Biochemist: The target is a class II aldolase/adducin N-terminal domain-containing protein from Lachnospiraceae, with this sequence: MHIRVFQERPDVNAVVHAHPMYATSFAIAGMGLTAKIMPEAVISLGEVPLTPYGTPSTMEIPDAISPYLQDYDSVLLANHGALSYAGTLLDAYHKMESVEFYARLLYQARMLGGAKEFSDEQVERLYEIRRQFGLPGKHPANKK

The starting design is a 64-residue minibinder: MDFGNWSDEILVRGRLDDFRAFLRNIMYPGQDPDAVIARYRRRGDLELVRDEDGNEFAIWTYRR

Predicted structure:
């Protein structure tokens, strides 16, 4: 899976794969992190899609990730865990921390009775902030 | 190269200079990152590889 990221994303120099407790729970539940609930996650991550399950030690995992590599810098791996990638290892590590923080807060907000999501207009304003900062990598704000 | 036992580990792969900085600043602050690399290589948990363009990478399975 890591080699596929380097092959398809020449701007990436680090890949972090982990099994963070909250993010992995969402992956097991068959859910991505797509509810837009906090400015920091929307600006830094956009969203974290769920990629299809692939059998460990097979090409199914790289093949399942390939369709997402040009649009996202982090993904959940169904029934498995999470993957993040960036131009530096520090950035890839921080993305993984952000993924887990987002998953944890989303889980906890749903336990309080649900998360209040941003409107489409609020999300677009956050996307404009990301574009103005010129942050590197792939993000929904930069999709055509 | 995915491992089926990921519940207790972070798999990290990055350029060697970036990896040294990560070890020094994040994972093992105050330690010599080359000593950390040597330790994990002896355990078989870290491999140094070179791609076709000559870039050196660390493949590290962190298990604690």
């Amino acid at each position: 899976m890591h080699i596929r990221v380097f092959q398809e994303r020449p701007d990436v120099n680090a890949v972090v794969h982990a099994h963070p407790m909250y993010a992995t729970s969402f992956a097991i539940a068959g859910m991505g992190l797509t509810a837009k609930i906090m400015p920091e996650a929307v600006i830094s991550l956009g969203e974290v899609p769920l990629t299809p399950y692939g059998t460990p030690s097979t090409m199914e995992i790289p093949d399942a990730i390939s369709p997402y590599l040009q649009d996202y810098d982090s993904v959940l791996l169904a029934n498995h865990g999470a993957l993040s990638y960036a131009g530096t290892l520090l950035d890839a590590y921080h993305k993984m921390e952000s993924v887990e923080f987002y998953a944890r807060l989303l889980y906890q907000a749903r336990m309080l009775g649900g998360a209040k999501e941003f409107s489409d207009e609020q999300v677009e304003r956050l996307y404009e902030i990301r574009r103005q900062f010129g942050l590197p990598g792939k993000h929904p704000a930069n999709k055509k | 190269m995915d491992f089926g036992n990921w519940s207790d580990e972070i798999l990290v792969r990055g350029r060697l200079d970036d990896f040294r900085a990560f070890l020094r600043n994040i994972m093992y602050p105050g330690q010599d990152p080359d000593a950390v690399i040597a330790r994990y290589r002896r355990r078989g948990d870290l491999e140094l590889v070179r791609d076709e363009d000559g870039n050196e990478f660390a493949i590290w399975t962190y298990r604690r």

Where does it sit?

Structural biologist: Its first strand pairs with the target strand running from N13 to A18. On one side, binder R13 and F57 meet target F6, near the target's N-terminus. The binder's first helix rests on a target helix bearing L89, L90 and Y93, and its opening loop reaches target H19. All structures and outcomes here are computed predictions, with no binding measured.

Biochemist: The first mutant of the binder is E9->L, in strand 1. What happens?

Structural biologist: The glutamate only grazes target H17, A18 and H19. With leucine, predicted binding is essentially unchanged. L9 lies against target H19 and makes a backbone hydrogen bond to it, and the binder's loop gains contacts with target M21, Y93 and E100. These additions bring no clear benefit, so the start remains the working design.

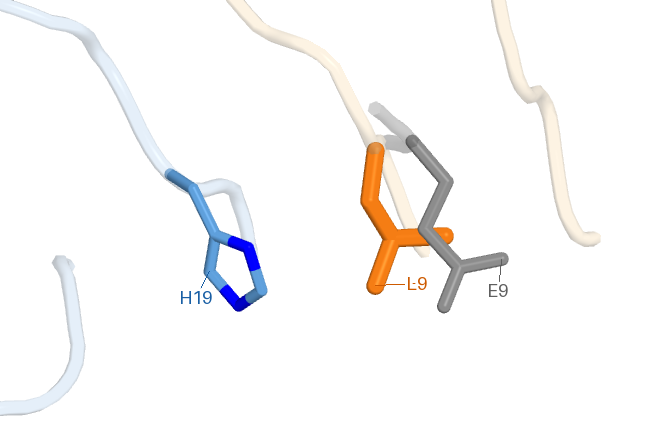
E9->L beside target H19, with the old side chain gray, the new one orange and the target's residues blue. These views use one predicted model apiece and draw its polar contacts as dashes; only those that persist from model to model count as bonds in the text.

Biochemist: What about R13->E, further along that strand?

Structural biologist: The arginine rests on target H2 and F6, and its backbone pairs with target V15. Predicted binding is greatly improved. Glutamate keeps those contacts, reaches target M1 and hydrogen-bonds to both the side chain and backbone of target H2. Elsewhere, binder R15 gains a backbone bond to target N13, while target Y93 trades its contact with binder F22 for a bond to G4. A shorter, acidic side chain probably suits the hydrogen-bond donors at the target's N-terminus. This becomes the working design.

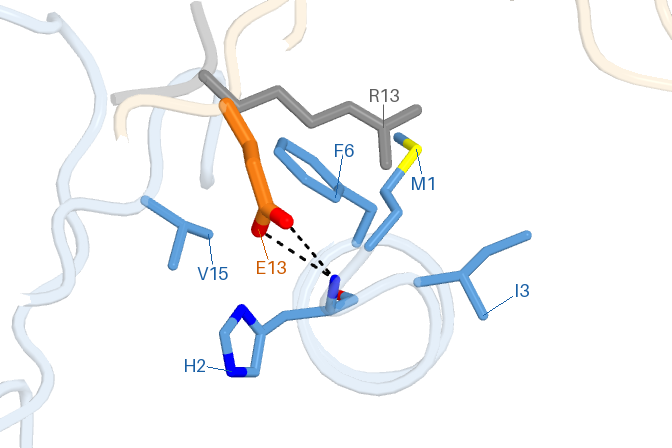
R13->E with target M1, H2, I3, F6 and V15.

Biochemist: And L11->I, on the same strand?

Structural biologist: L11 touches target H17 and pairs with its backbone. The change sharply reduces predicted binding. Isoleucine holds on to H17 and adds target H2, but binder E13 loses its bond to the H2 backbone, and both E13 and F57 leave target M1. The cost may come from that loosened N-terminal grip more than from isoleucine itself. Leucine stays.

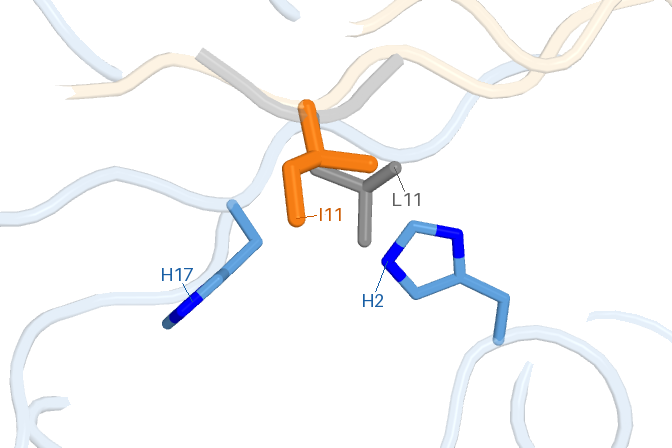
L11->I with target H2 and H17.

Biochemist: How does D18->A/F57->Y fare?

Structural biologist: D18, in helix 1, contacts target T88 and hydrogen-bonds to the backbone of target L89. F57, in strand 3, lies on target M1 and F6. Predicted binding is about the same. Alanine gives up the hydrogen bond and only skims target N13 and L89, while tyrosine keeps the ring's contacts and adds target I3. The effects could cancel, or both could be small. Neither change is kept.

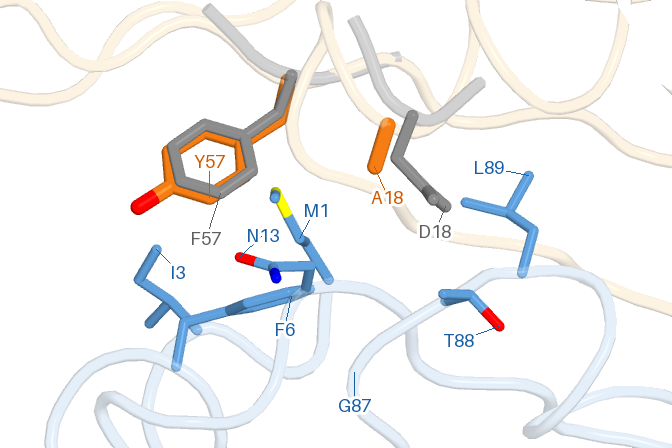
D18->A/F57->Y with target M1, I3, F6, N13, G87, T88 and L89.

Biochemist: What does G14->M do in strand 1?

Structural biologist: The glycine has only faint contact with target F6, N13 and A14. Methionine leaves predicted binding much as it was. It settles against target A14 and L89, but its neighbour R15 loses its backbone pairing with target N13 and bonds to the backbone of target V12 instead. That looks like an even trade, and the change is not adopted.

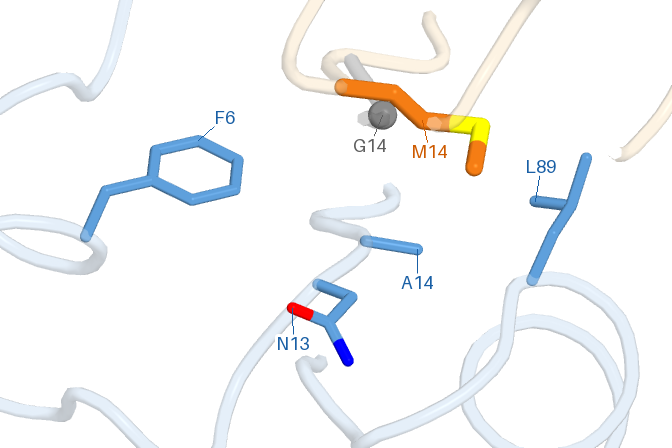
G14->M with target F6, N13, A14 and L89.

Biochemist: Next is D2->K/V12->I.

Structural biologist: D2, in the opening loop, brushes target Y93, and V12, in strand 1, sits against target L89. Predicted binding is greatly reduced. Lysine still hardly meets Y93, and isoleucine adds target V16. Binder E13 again loses target M1 and its bond to the H2 backbone, which may explain the drop, though neither change can be singled out. Both are dropped.

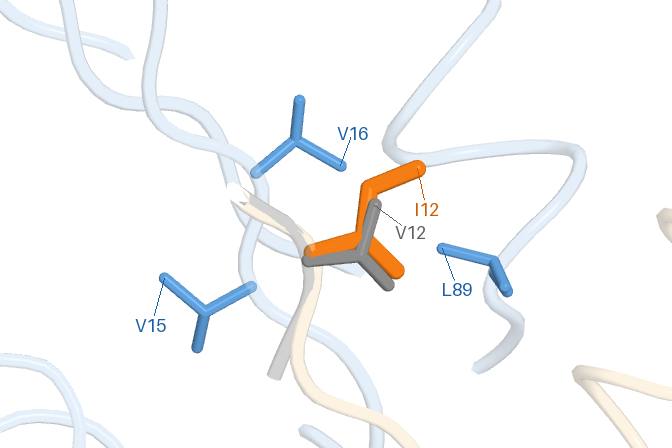
V12->I with target V15, V16 and L89.

Biochemist: What about W6->L, in the opening loop?

Structural biologist: In the working design, tryptophan spreads over target A18, P20, Y93, M96, E97 and E100, with a backbone bond to target M21. Predicted binding is improved. Leucine touches less, keeping P20, Y93, M96 and E100, and the loop's backbone bond to Y93 moves from binder G4 to D2. A smaller hydrophobic side chain may let the loop sit more comfortably against the target helix. L6 joins E13 in the working design.

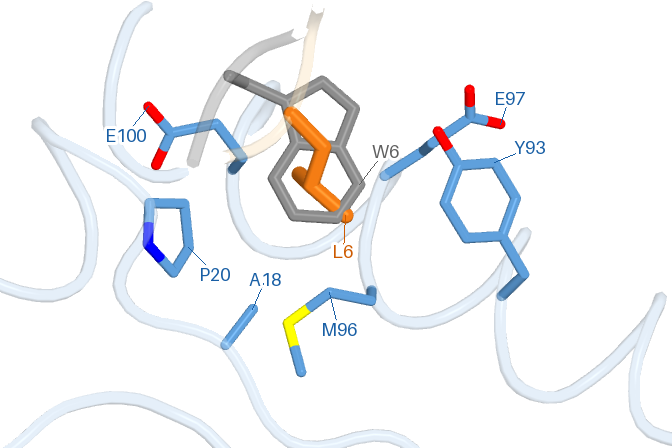
W6->L with target A18, P20, Y93, M96, E97 and E100.

Biochemist: And I26->E, in helix 1?

Structural biologist: The isoleucine leans on target L90. There is no real shift in predicted binding. Glutamate touches L90 too, perhaps through its methylene groups while the charge faces solvent. The working design keeps isoleucine.

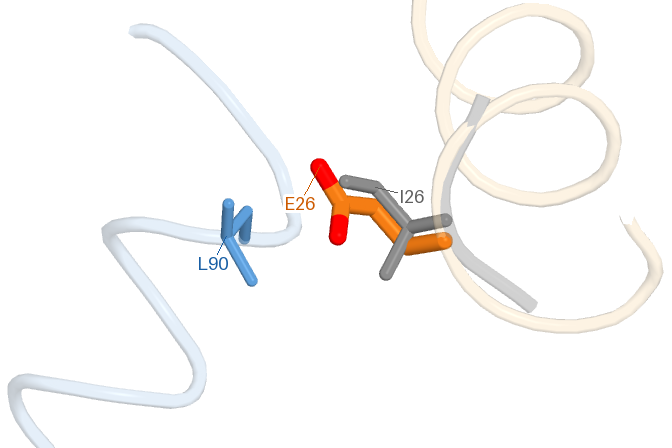
I26->E beside target L90.

Biochemist: Back in the loop, how does S7->M do?

Structural biologist: Serine makes only light contact with target A18, H19 and P20. Here predicted binding is reduced. Methionine presses against A18 and P20, but target Y93 loses both its hydrogen bond with binder D2 and its contact with L6. Accommodating the long side chain probably draws the loop away from that tyrosine. Serine stays.

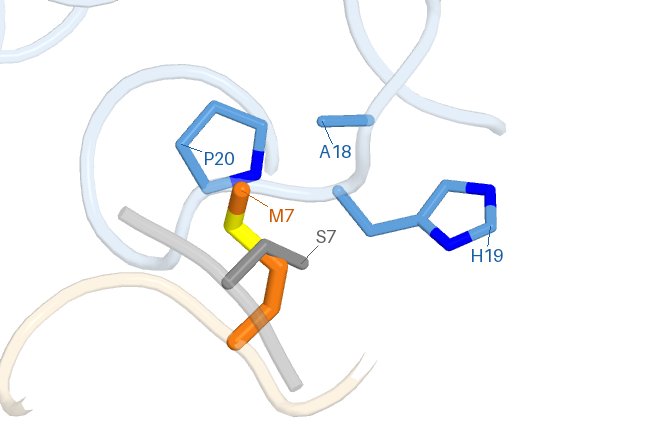
S7->M with target A18, H19 and P20.

Biochemist: What comes of I10->V/G14->A, both in strand 1?

Structural biologist: I10 sits loosely near target V16, H17, A18 and Y93, as G14 does near target F6, N13 and A14. Together the changes improve predicted binding. Valine now fits against target A18, and the new alanine against target A14, although binder L6 lets go of target E100. Small side chains may match these alanines well, and replacing glycine may steady the strand. The credit belongs to the pair, and both enter the working design.

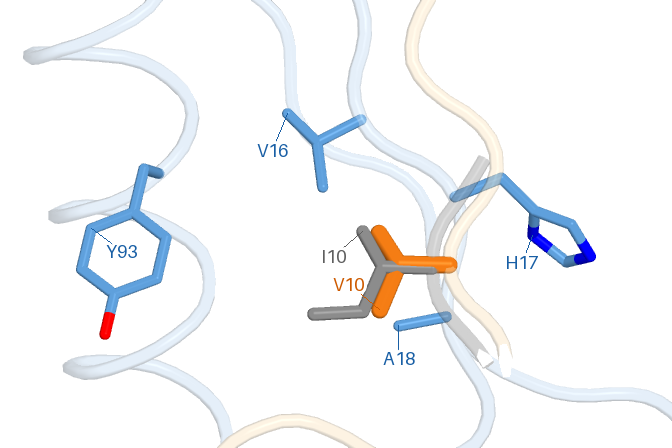
I10->V with target V16, H17, A18 and Y93.

Biochemist: What about M1->V, at the binder's own N-terminus?

Structural biologist: That methionine lies across target L90 and Y93. Predicted binding is effectively unchanged. Valine retains only Y93, which suggests that the reach to L90 is dispensable. Methionine is kept.

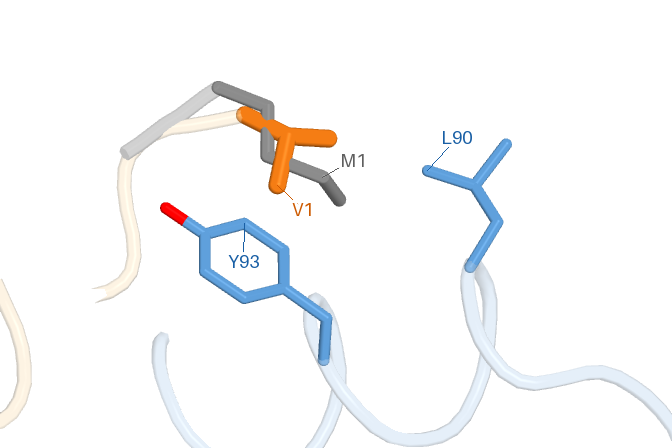
Binder M1->V with target L90 and Y93.

Biochemist: How does L11->I behave in the current working design?

Structural biologist: Leucine still contacts target H17 and pairs with its backbone. This time predicted binding holds steady. Isoleucine makes the same contacts, and binder E13 keeps its grip on the target's N-terminus. That supports the idea that the earlier penalty is indirect and depends on the surrounding sequence. With nothing gained, leucine remains.

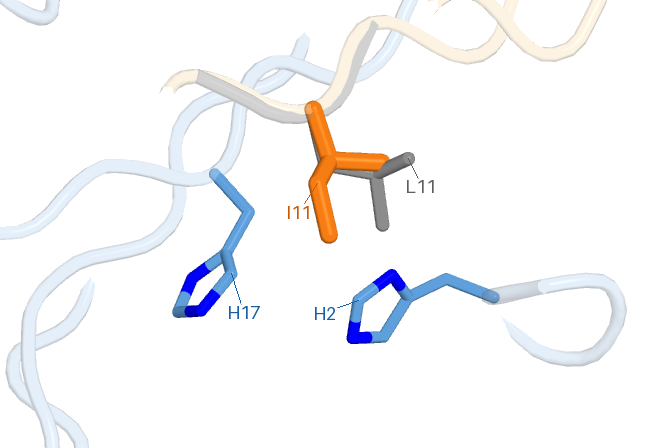
L11->I beside target H2 and H17.

Biochemist: And I59->V, in strand 3?

Structural biologist: I59 touches target M1. Predicted binding comes out about level. Valine still reaches that methionine, so the extra methyl group seems to matter little. The change is not carried forward.

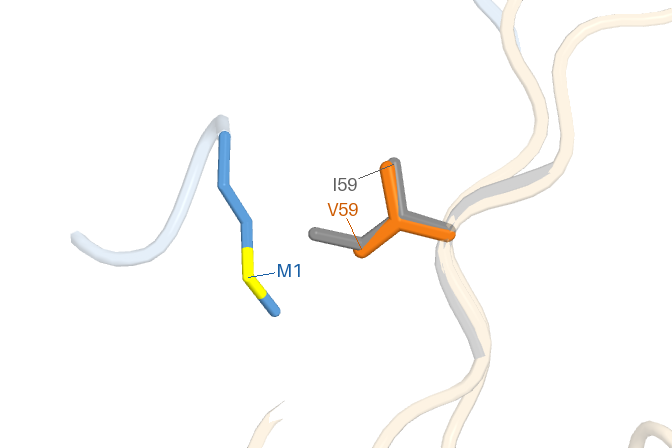
I59->V beside target M1.

Biochemist: What happens with S7->D/D18->A?

Structural biologist: S7 now rests on target H19 and hydrogen-bonds to its backbone. D18 contacts target N13 and T88 and bonds to the backbone of target L89. The pair leaves predicted binding largely unchanged. D7 keeps serine's contacts and adds target A18 and a bond to the H19 side chain. The alanine loses nearly all of D18's contacts, and binder F22 slips off target L90. A gain may offset a loss, but neither change is seen alone. S7 and D18 stay.

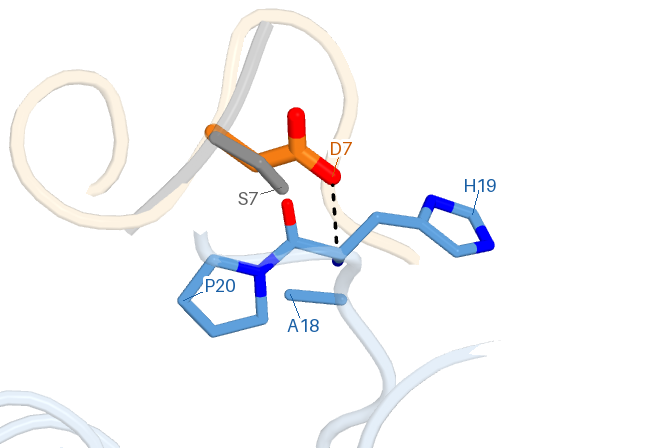
S7->D with target A18, H19 and P20.

Biochemist: What does F57->Y do by itself?

Structural biologist: The phenylalanine now covers target M1, I3 and F6. Predicted binding is about the same with tyrosine. It meets the same residues, so the ring probably does the work and the hydroxyl adds little. This also hints that D18->A costs little in their earlier pairing. Phenylalanine is retained.

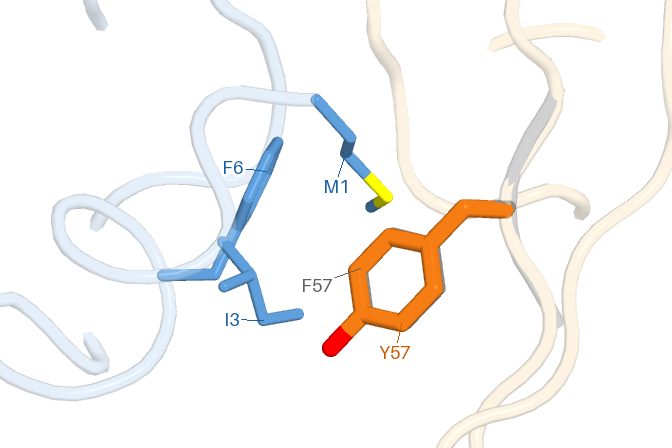
F57->Y with target M1, I3 and F6.

Biochemist: And V12->I by itself?

Structural biologist: Valine sits against target L89. Predicted binding shows no clear change. Isoleucine keeps that contact, and binder F3 also reaches L89, so there appears to be room for either. It is tempting to blame D2->K for the earlier drop, but the working design is different now, and L11->I shows how much that can matter. Valine stays.

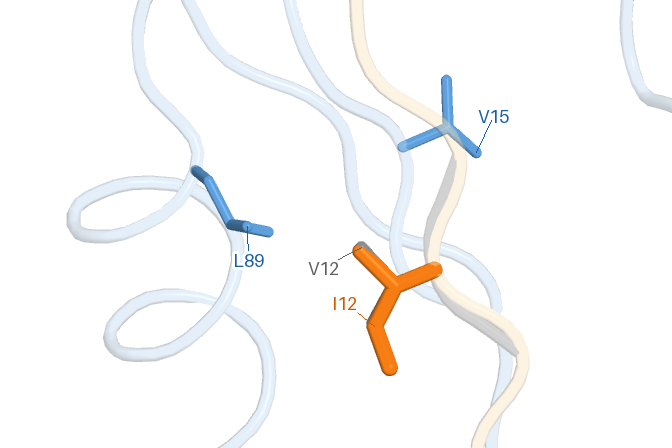
V12->I with target V15 and L89.

Biochemist: How about F22->W, in helix 1?

Structural biologist: F22 spans target L89 and L90. Predicted binding is practically unchanged. Tryptophan touches only L89, and binder I26 loses L90 as well. As with M1->V, contact with that leucine seems to count for little. The change is not kept.

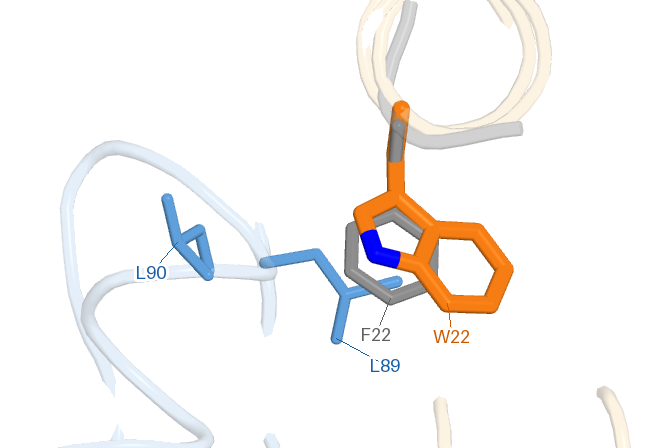
F22->W with target L89 and L90.

Biochemist: Which design ranks best overall?

Structural biologist: The one carrying W6->L/I10->V/R13->E/G14->A. Its predicted binding is greatly improved over the start, and its interface is modelled with confidence. Its sequence is: MDFGNLSDEVLVEARLDDFRAFLRNIMYPGQDPDAVIARYRRRGDLELVRDEDGNEFAIWTYRR

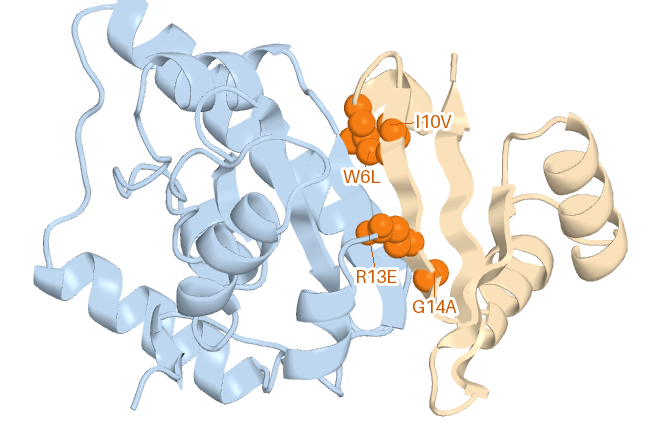
The whole final complex, with the target pale blue, the binder pale orange and the side chains that differ from the start as orange spheres.

Biochemist: So what does this target want from a binder?

Structural biologist: The predictions favor a strand whose backbone pairs with target H17, V15 and N13 through binder positions 11, 13 and 15. The clearest preference is for glutamate over arginine at 13, where it hydrogen-bonds to target H2. Valine at 10 and alanine at 14 are favored together, opposite the target's alanines. In the loop, leucine is preferred to tryptophan at 6, against target Y93 and M96, and a small polar residue suits 7, beside target H19.

Around these, hydrophobic side chains at binder 12, 19 and 22 gather on target L89, and either phenylalanine or tyrosine at 57 covers target M1, I3 and F6. Binder positions 1, 22, 26 and 59 tolerate the substitutions tried.

The predictions disfavor methionine at 7, where the loop loses contacts with target Y93, and combinations that pull binder E13 away from target M1 and H2. Even conservative strand changes need judging in their own sequence context, and extra contacts alone do not promise improved predicted binding.